The target is a DUF721 domain-containing protein from unclassified Alphaproteobacteria, possibly a single domain of it: MKNFKKINELFSNITKQIYKRHDNNFLIILDNWKLIVGNHLSNKSFPKKLNKDNTLIVMVDNEYLLDFQYQTENFKKKINALLESNTICKIKY

The starting design is an 84-residue minibinder: NNEEEDAGLSPEQKIIRKIERILFQAFLNVNDQIESVEKEIEKMKGKDPEIVKMLEILLFILKLIKRIIKILMVIVAKLDKYDN

In silico complex, binder last:
């Protein structure tokens, strides 16, 4: 158990350094992607980054692009509910 | 759009985007495994302390793997020159 504590502390420090300058909102979106878009669509896509203008960039399998575009306002509502703010203004595919 | 931008990508950028997709799928799979292990711990709590200890070690390892995958996702995303 001592070695697990040292390893966990090391990775926590590395994670903090890498993510200190990244938007915490993107990390919340990443961790909850399946909840946001549903199980099926989560396997056909991934959130790539959150721009400084609060545009979320999402990579989508080409055959599902229309499904994503149709549901964009629903996804924005779910994301902003998770963030407890009106942060996301646009999703770009 | 994704398709239009793929047509303009170099072979290296296409490989990088494939790696990004693979890493995210691994991230989702590890999350599913973590959820399953957490449910099993709650099921066995108070019933078999030796099994619970083994599951807690597995849970620690899975969470460590998840952190590694997240780090790799950030690193690979920086190699992808997709702007927007």
């Amino acid at each position: 158990m001592k070695n697990f504590k040292k390893i966990n502390e090391l990775f926590s420090n590395i994670t903090k350094q890498i993510y200190k300058r990244h938007d915490n909102n993107f990390l919340i979106i990443l961790d909850n992607w399946k909840l946001i878009v549903g199980n099926h669509l989560s396997n056909k896509s991934f959130p790539k980054k959150l721009n400084k203008d609060n545009t979320l960039i999402v990579m989508v399998d080409n055959e599902y692009l229309l499904d994503f575009q149709y549901q964009t306002e629903n996804f924005k509502k779910k994301i902003n509910a998770l963030l407890e703010s009106n942060t996301i203004c646009k999703i770009k595919y | 759009n994704n398709e239009e931008e793929d047509a303009g990508l170099s072979p290296e950028q296409k490989i990088i985007r494939k790696i990004e997709r693979i890493l995210f799928q691994a991230f989702l799979n590890v999350n599913d495994q973590i959820e399953s292990v957490e449910k099993e711990i709650e099921k066995m709590k108070g019933k078999d302390p030796e099994i619970v200890k083994m599951l807690e070690i597995l849970l620690f390892i899975l969470k460590l793997i998840k952190r590694i995958i997240k780090i790799l996702m950030v690193i690979v995303a920086k190699l992808d020159k997709y702007d927007n």

The site has two parts. The binder's first helix lies across the target's Leu30, Trp33, Phe46 and Pro47, while its second follows a helical surface bearing Phe4, Phe11 and Ile18. Charged target residues, including Asp31, Lys48 and Asp61, border these greasy patches.

All structures and binding effects described here are computed, and none has been measured. Each mutant makes one swap in the incumbent, the best design so far.

## Mutant 1: Lys78→Arg

Lys78, on the binder's second helix, has no steady contact with the target. What happens when arginine offers the same charge on a broader tip?

Prediction: Binding is about the same, and the starting design remains the incumbent. Arg78 only brushes the target's Ile18, so its extra hydrogen-bonding capacity apparently goes unused.

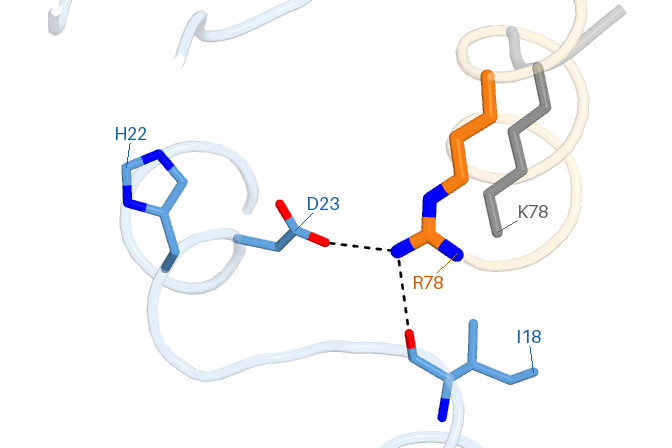
Lys78→Arg near target Ile18, His22 and Asp23, with the old side chain gray, the new one orange and target residues blue. The close-ups each come from a single predicted structure, whose polar contacts are dashed; the text goes by what most predictions agree on, which may be fewer bonds.

## Mutant 2: Ile71→Ala

Ile71, also on the second helix, rests against the target's Ile18. What does trimming it to a methyl group do?

Prediction: The modelled interface improves, and this mutant becomes the incumbent. The backbone of Ala71 makes a hydrogen bond to target Tyr19. Removing a bulky branch may let the helix settle more comfortably against this part of the target.

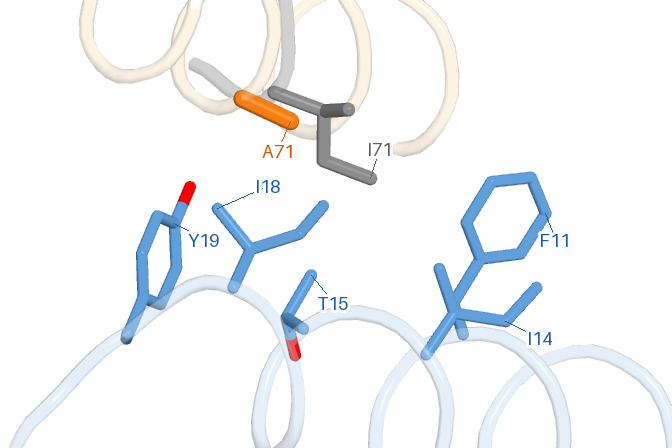
Ile71→Ala with target Phe11, Ile14, Thr15, Ile18 and Tyr19.

## Mutant 3: Arg17→His

On the first helix, Arg17 lies against target Met59, close to the like charge of target Lys48. How does a shorter, mostly neutral histidine fare?

Prediction: Predicted binding is weaker, so Arg17 stays. His17 touches and hydrogen-bonds to Lys48 but gives up Met59, and binder Asp80 stops packing against Lys48. Arginine's reach seems to be worth more than relief from charge repulsion.

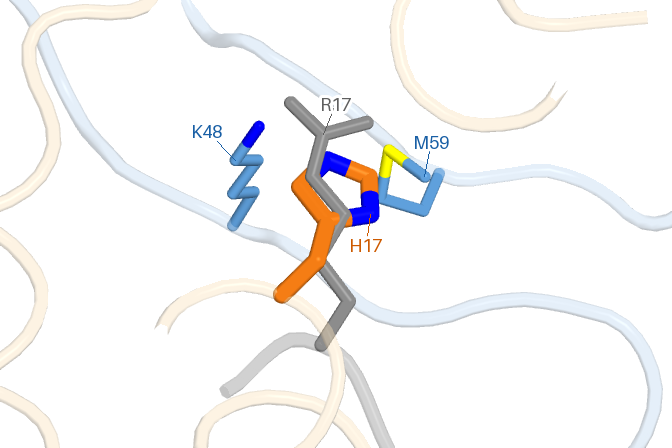
Arg17→His beside target Lys48 and Met59.

## Mutant 4: Ile68→Val

Ile68 on the second helix meets the ring of target Phe11. Does it matter if the side chain is one carbon smaller?

Prediction: The modelled interface holds level, and the incumbent keeps Ile68. Valine still reaches Phe11, which suggests that either branched, greasy residue can serve here.

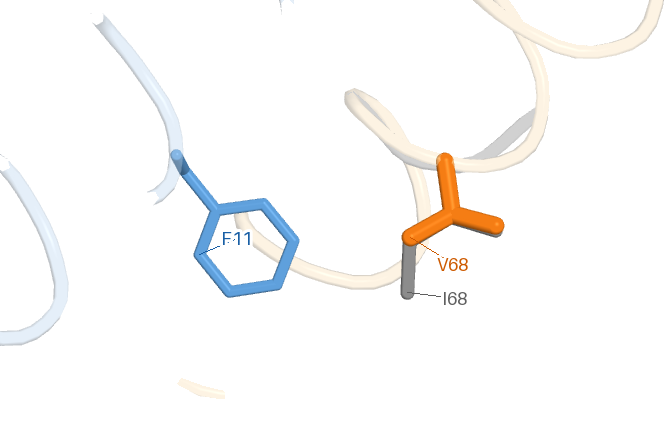
Ile68→Val beside target Phe11.

## Mutant 5: Lys78→Ala

In the incumbent, Lys78 now donates a hydrogen bond to the backbone of target Ile18. What follows from replacing it with alanine?

Prediction: The result is a predicted loss, and the swap is dropped. Ala78 merely grazes target His22, and the salt bridge from binder Lys66 to target Asp31 also disappears. A methyl group cannot replace lysine's hydrogen bond, which probably contributes to the cost.

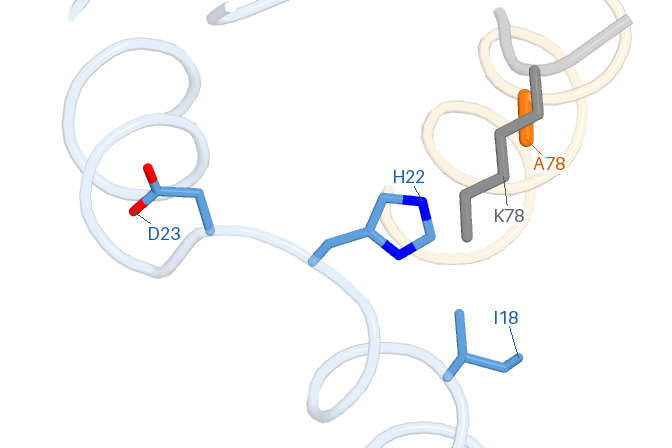
Lys78→Ala with target Ile18, His22 and Asp23.

## Mutant 6: Phe60→Ala

Phe60 on the second helix nestles against the target's Phe4 and Ile7. What is the effect of removing its ring?

Prediction: Predicted binding hardly changes, and the incumbent stands. Ala60 makes only glancing contact with target Met1 and Phe4, while binder Lys70 picks up target Leu30. The ring may contribute little, or the new contact may compensate.

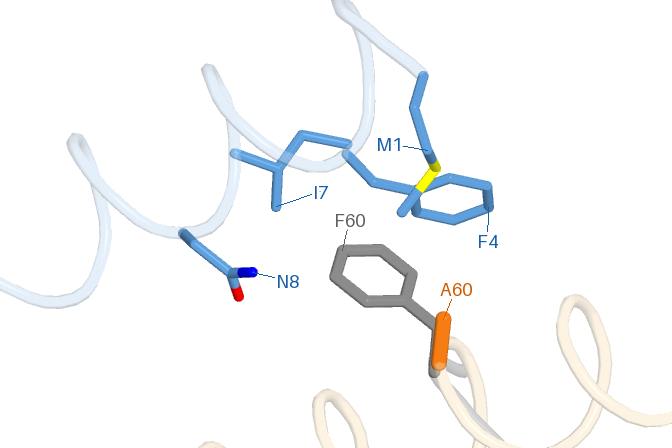
Phe60→Ala with target Met1, Phe4, Ile7 and Asn8.

## Mutant 7: Leu28→Asp

Leu28 on the first helix only skims the target's Ser42 and Asn43. How does a negative charge do beside these polar neighbours?

Prediction: It brings a large predicted loss, so Leu28 stays. The mutant cannot be placed on the target with confidence, leaving no reliable contacts to interpret. Aspartate is costly to shield from water and is a poor helix former, and either could matter.

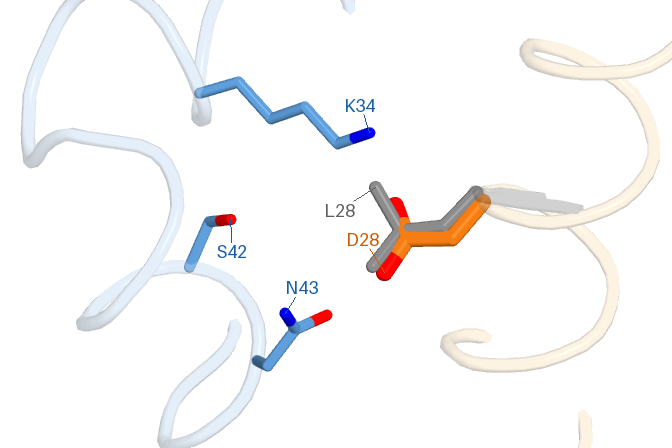
Leu28→Asp laid onto the incumbent's pose, with target Lys34, Ser42 and Asn43.

## Mutant 8: Lys78→Arg

With Ala71 in the binder, Lys78 hydrogen-bonds to the backbone of target Ile18. What does arginine do in this setting?

Prediction: The modelled interface improves greatly, and Arg78 joins Ala71 in the incumbent. Arginine keeps the backbone bond, forms a salt bridge with target Asp23 and lies against target Lys20 despite their like charges. Elsewhere, binder Arg67 gains a hydrogen bond to target Ser12.

Only Ala71 separates this design from mutant 1, where the same swap makes no real difference. The smaller residue two turns away probably lets arginine reach its partners.

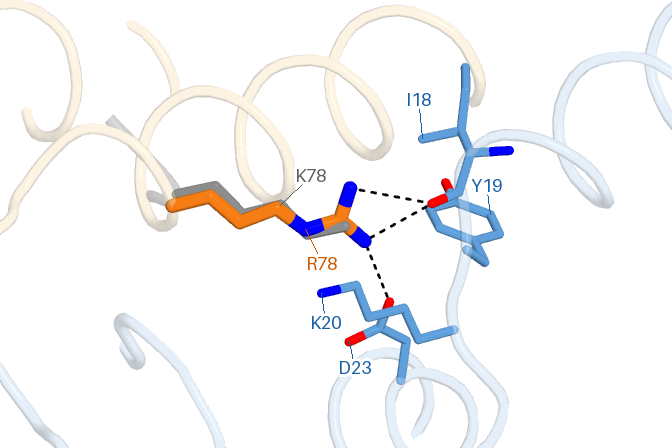
Lys78→Arg with target Ile18, Tyr19, Lys20 and Asp23.

## Mutant 9: Arg67→Gln

Arg67 on the second helix lies against target Phe11 and hydrogen-bonds to target Ser12 and Asn8, including the latter's backbone. What changes with glutamine, a neutral hydrogen bonder?

Prediction: Predicted binding is much weaker, and Arg67 stays. Gln67 loses all those contacts and just brushes target Tyr19. It probably lacks the length and the multiple donors needed to hold that network together.

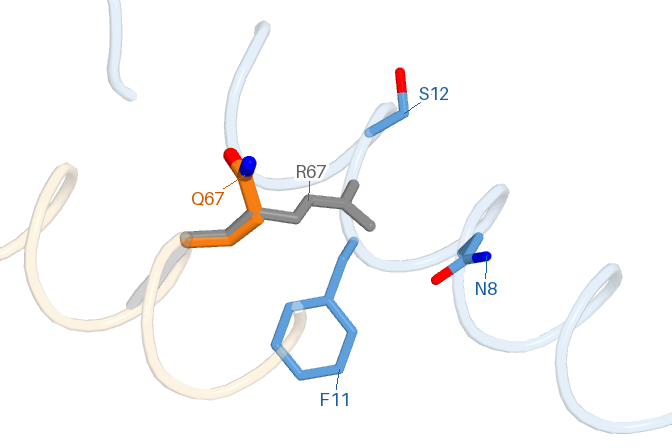
Arg67→Gln with target Asn8, Phe11 and Ser12.

## Mutant 10: Lys70→Ile

Lys70 on the second helix runs along the target's Leu27 and Leu30 and forms a salt bridge with its Asp31. How does a purely hydrophobic residue compare?

Prediction: The modelled interface deteriorates sharply, so Lys70 is kept. Isoleucine cannot form the salt bridge and scarcely reaches either leucine. Lysine appears to do two jobs, packing with its long carbon chain and pairing charges with its tip.

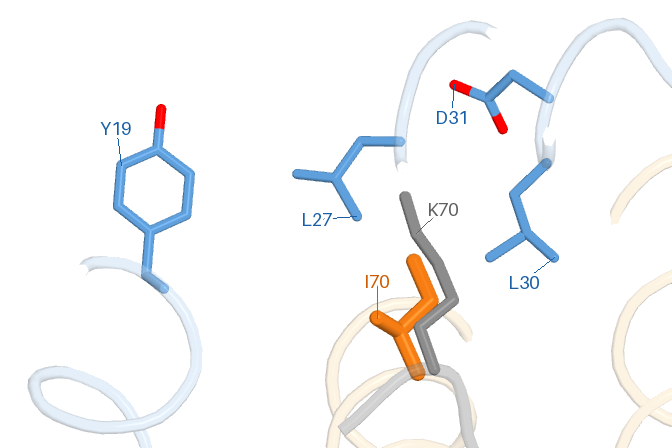
Lys70→Ile with target Tyr19, Leu27, Leu30 and Asp31.

## Mutant 11: Arg67→Asn

Binder Arg67 engages the target's Asn8, Phe11 and Ser12. What happens with the compact amide of asparagine there?

Prediction: A large predicted loss leaves the incumbent in place. Asn67 makes only a faint contact with target Thr15. As with glutamine, a polar group seems of little use when it falls short of its partners.

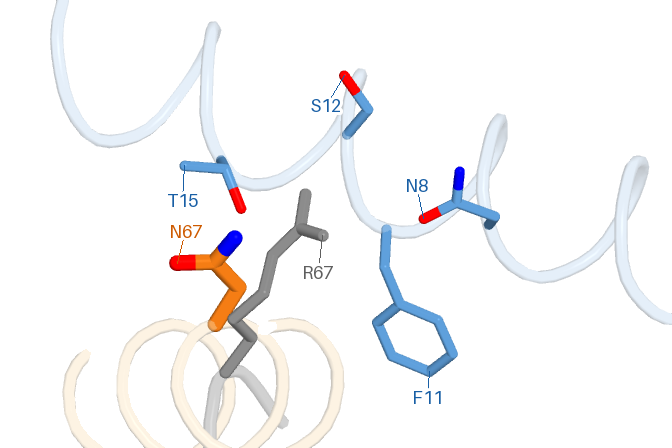
Arg67→Asn with target Asn8, Phe11, Ser12 and Thr15.

## Mutant 12: Arg67→His

Binder Arg67 combines hydrogen bonds to target Asn8 and Ser12 with packing against target Phe11. How does histidine, both polar and aromatic, perform in its place?

Prediction: Predicted binding is far weaker, and arginine stays. His67 only grazes target Asn8 and Thr15, and binder Glu20 loses its salt bridge to target Lys48. All three replacements are shorter and largely uncharged, so reach, charge or both may explain the preference.

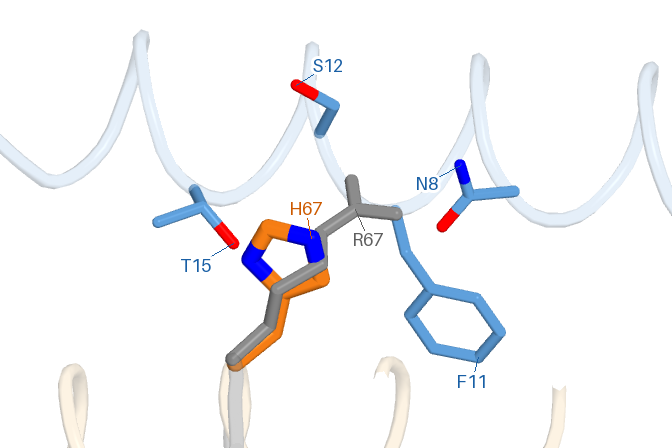
Arg67→His with target Asn8, Phe11, Ser12 and Thr15.

## Mutant 13: Ile75→Phe

Ile75 on the second helix sits against target Ile18. What comes of a larger, aromatic side chain?

Prediction: The modelled interface deteriorates badly, and the swap is discarded. Phe75 finds no lasting contact with the target, and binder Arg67 loses its bond to target Ser12. The rigid ring may not fit where isoleucine does, so its extra greasy surface goes unused.

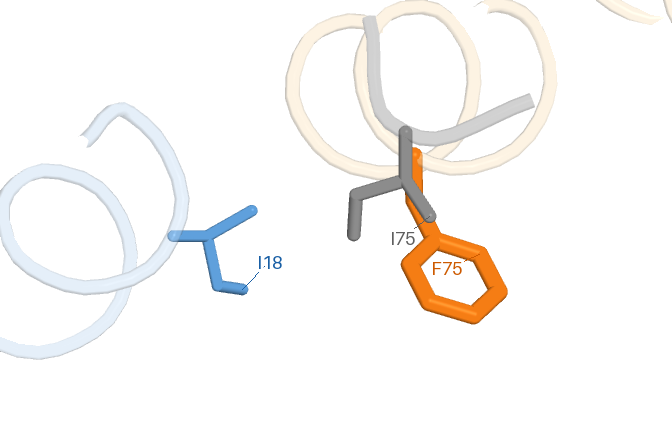
Ile75→Phe beside target Ile18.

## Mutant 14: Asn84→Gln

Asn84, at the tip of the binder's tail, touches target Lys92 and bonds to it through its own backbone. Does one more methylene group make a difference?

Prediction: There is essentially no predicted change, and Asn84 remains. Gln84 has no steady target contact, suggesting that the link to Lys92 contributes little.

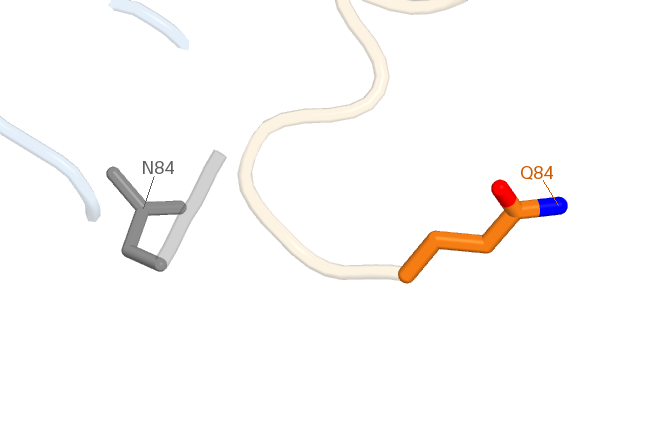
Asn84→Gln with the old binder laid onto the new pose and no target residue near enough to draw.

## Mutant 15: Phe24→Tyr

Phe24 on the first helix sits among the target's Leu30, Trp33, Phe46 and Pro47. What does adding a hydroxyl to its ring do?

Prediction: It gives a predicted gain, and Tyr24 enters the incumbent. The ring keeps Leu30 and Phe46, though not the other two, and the residue now hydrogen-bonds to the backbone of target Ser42. Having a partner for the hydroxyl probably helps. Other contacts shift too, including new bonds from binder Ala77 and Asn84 to target Lys49.

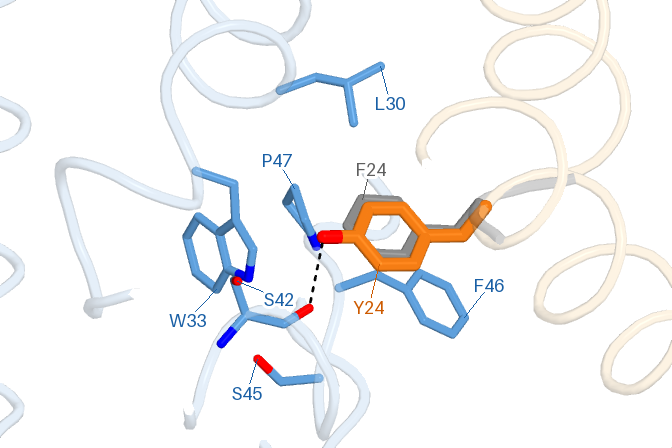
Phe24→Tyr with target Leu30, Trp33, Ser42, Ser45, Phe46 and Pro47.

## Mutant 16: Ile57→Thr

Ile57 on the second helix leans on target Phe4. How does a smaller, more polar threonine compare?

Prediction: The two are about even, and the incumbent keeps Ile57. Thr57 still meets Phe4, perhaps because it shares isoleucine's branched shape and retains a methyl group.

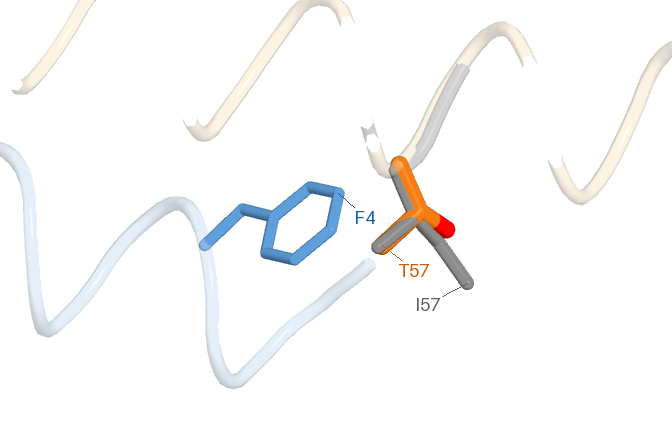
Ile57→Thr beside target Phe4.

## Mutant 17: Ile75→Val

Binder Ile75 contacts target Ile18. What if it is shortened to valine?

Prediction: Predicted binding is much the same, so the incumbent stands. Val75 touches Ile18 only lightly, while binder Val74 gains contact with target Asp23. This position appears to tolerate a slight trim far better than an aromatic ring.

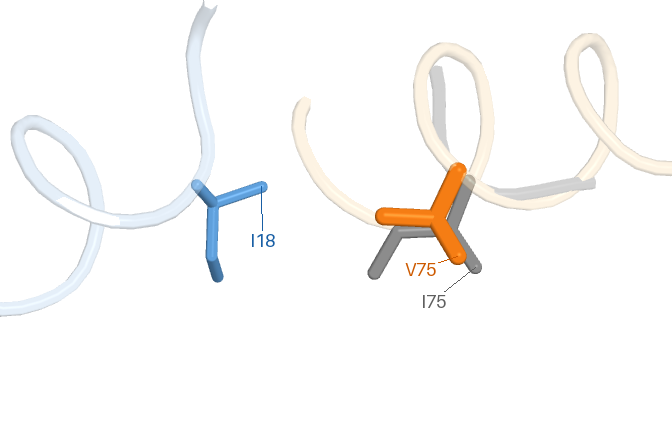
Ile75→Val beside target Ile18.

## The resulting design

The best design carries Phe24→Tyr/Ile71→Ala/Lys78→Arg. Its predicted binding is far stronger than the starting design's, and its interface is modelled with confidence.

Its sequence is: NNEEEDAGLSPEQKIIRKIERILYQAFLNVNDQIESVEKEIEKMKGKDPEIVKMLEILLFILKLIKRIIKALMVIVARLDKYDN

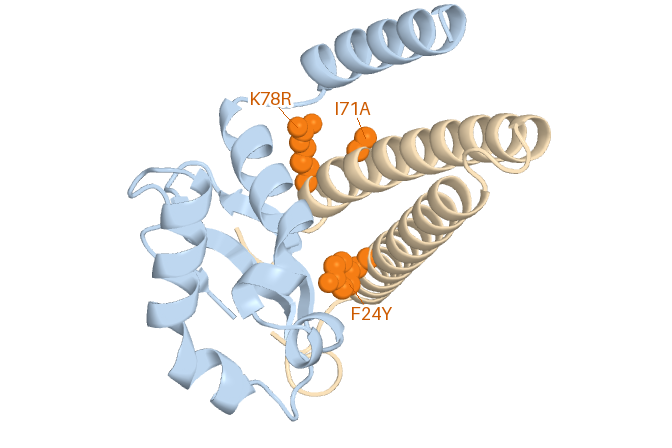
The final complex, with the target pale blue, the binder pale orange and the side chains of Phe24→Tyr/Ile71→Ala/Lys78→Arg as orange spheres.

## What this target wants

The predictions favor long, positively charged side chains at three positions on the binder's second helix. Arg67 spans the target's Asn8, Phe11 and Ser12, Lys70 pairs with target Asp31, and Arg78 links target Asp23 with the Ile18 backbone. Arginine's advantage at position 78 appears only alongside the small alanine at 71, so a neutral swap can deserve another try once its neighbours change.

On the first helix, they favor tyrosine at 24, where it both packs and hydrogen-bonds, and they prefer to keep Arg17 and Leu28. Binder positions 57, 60, 68 and 84 tolerate the individual swaps tried, and 75 accepts isoleucine or valine.

They argue against shortening or neutralizing binder residues 17, 67, 70 and 78, against phenylalanine at 75, and against aspartate at 28, even though the leucine there hardly touches the target.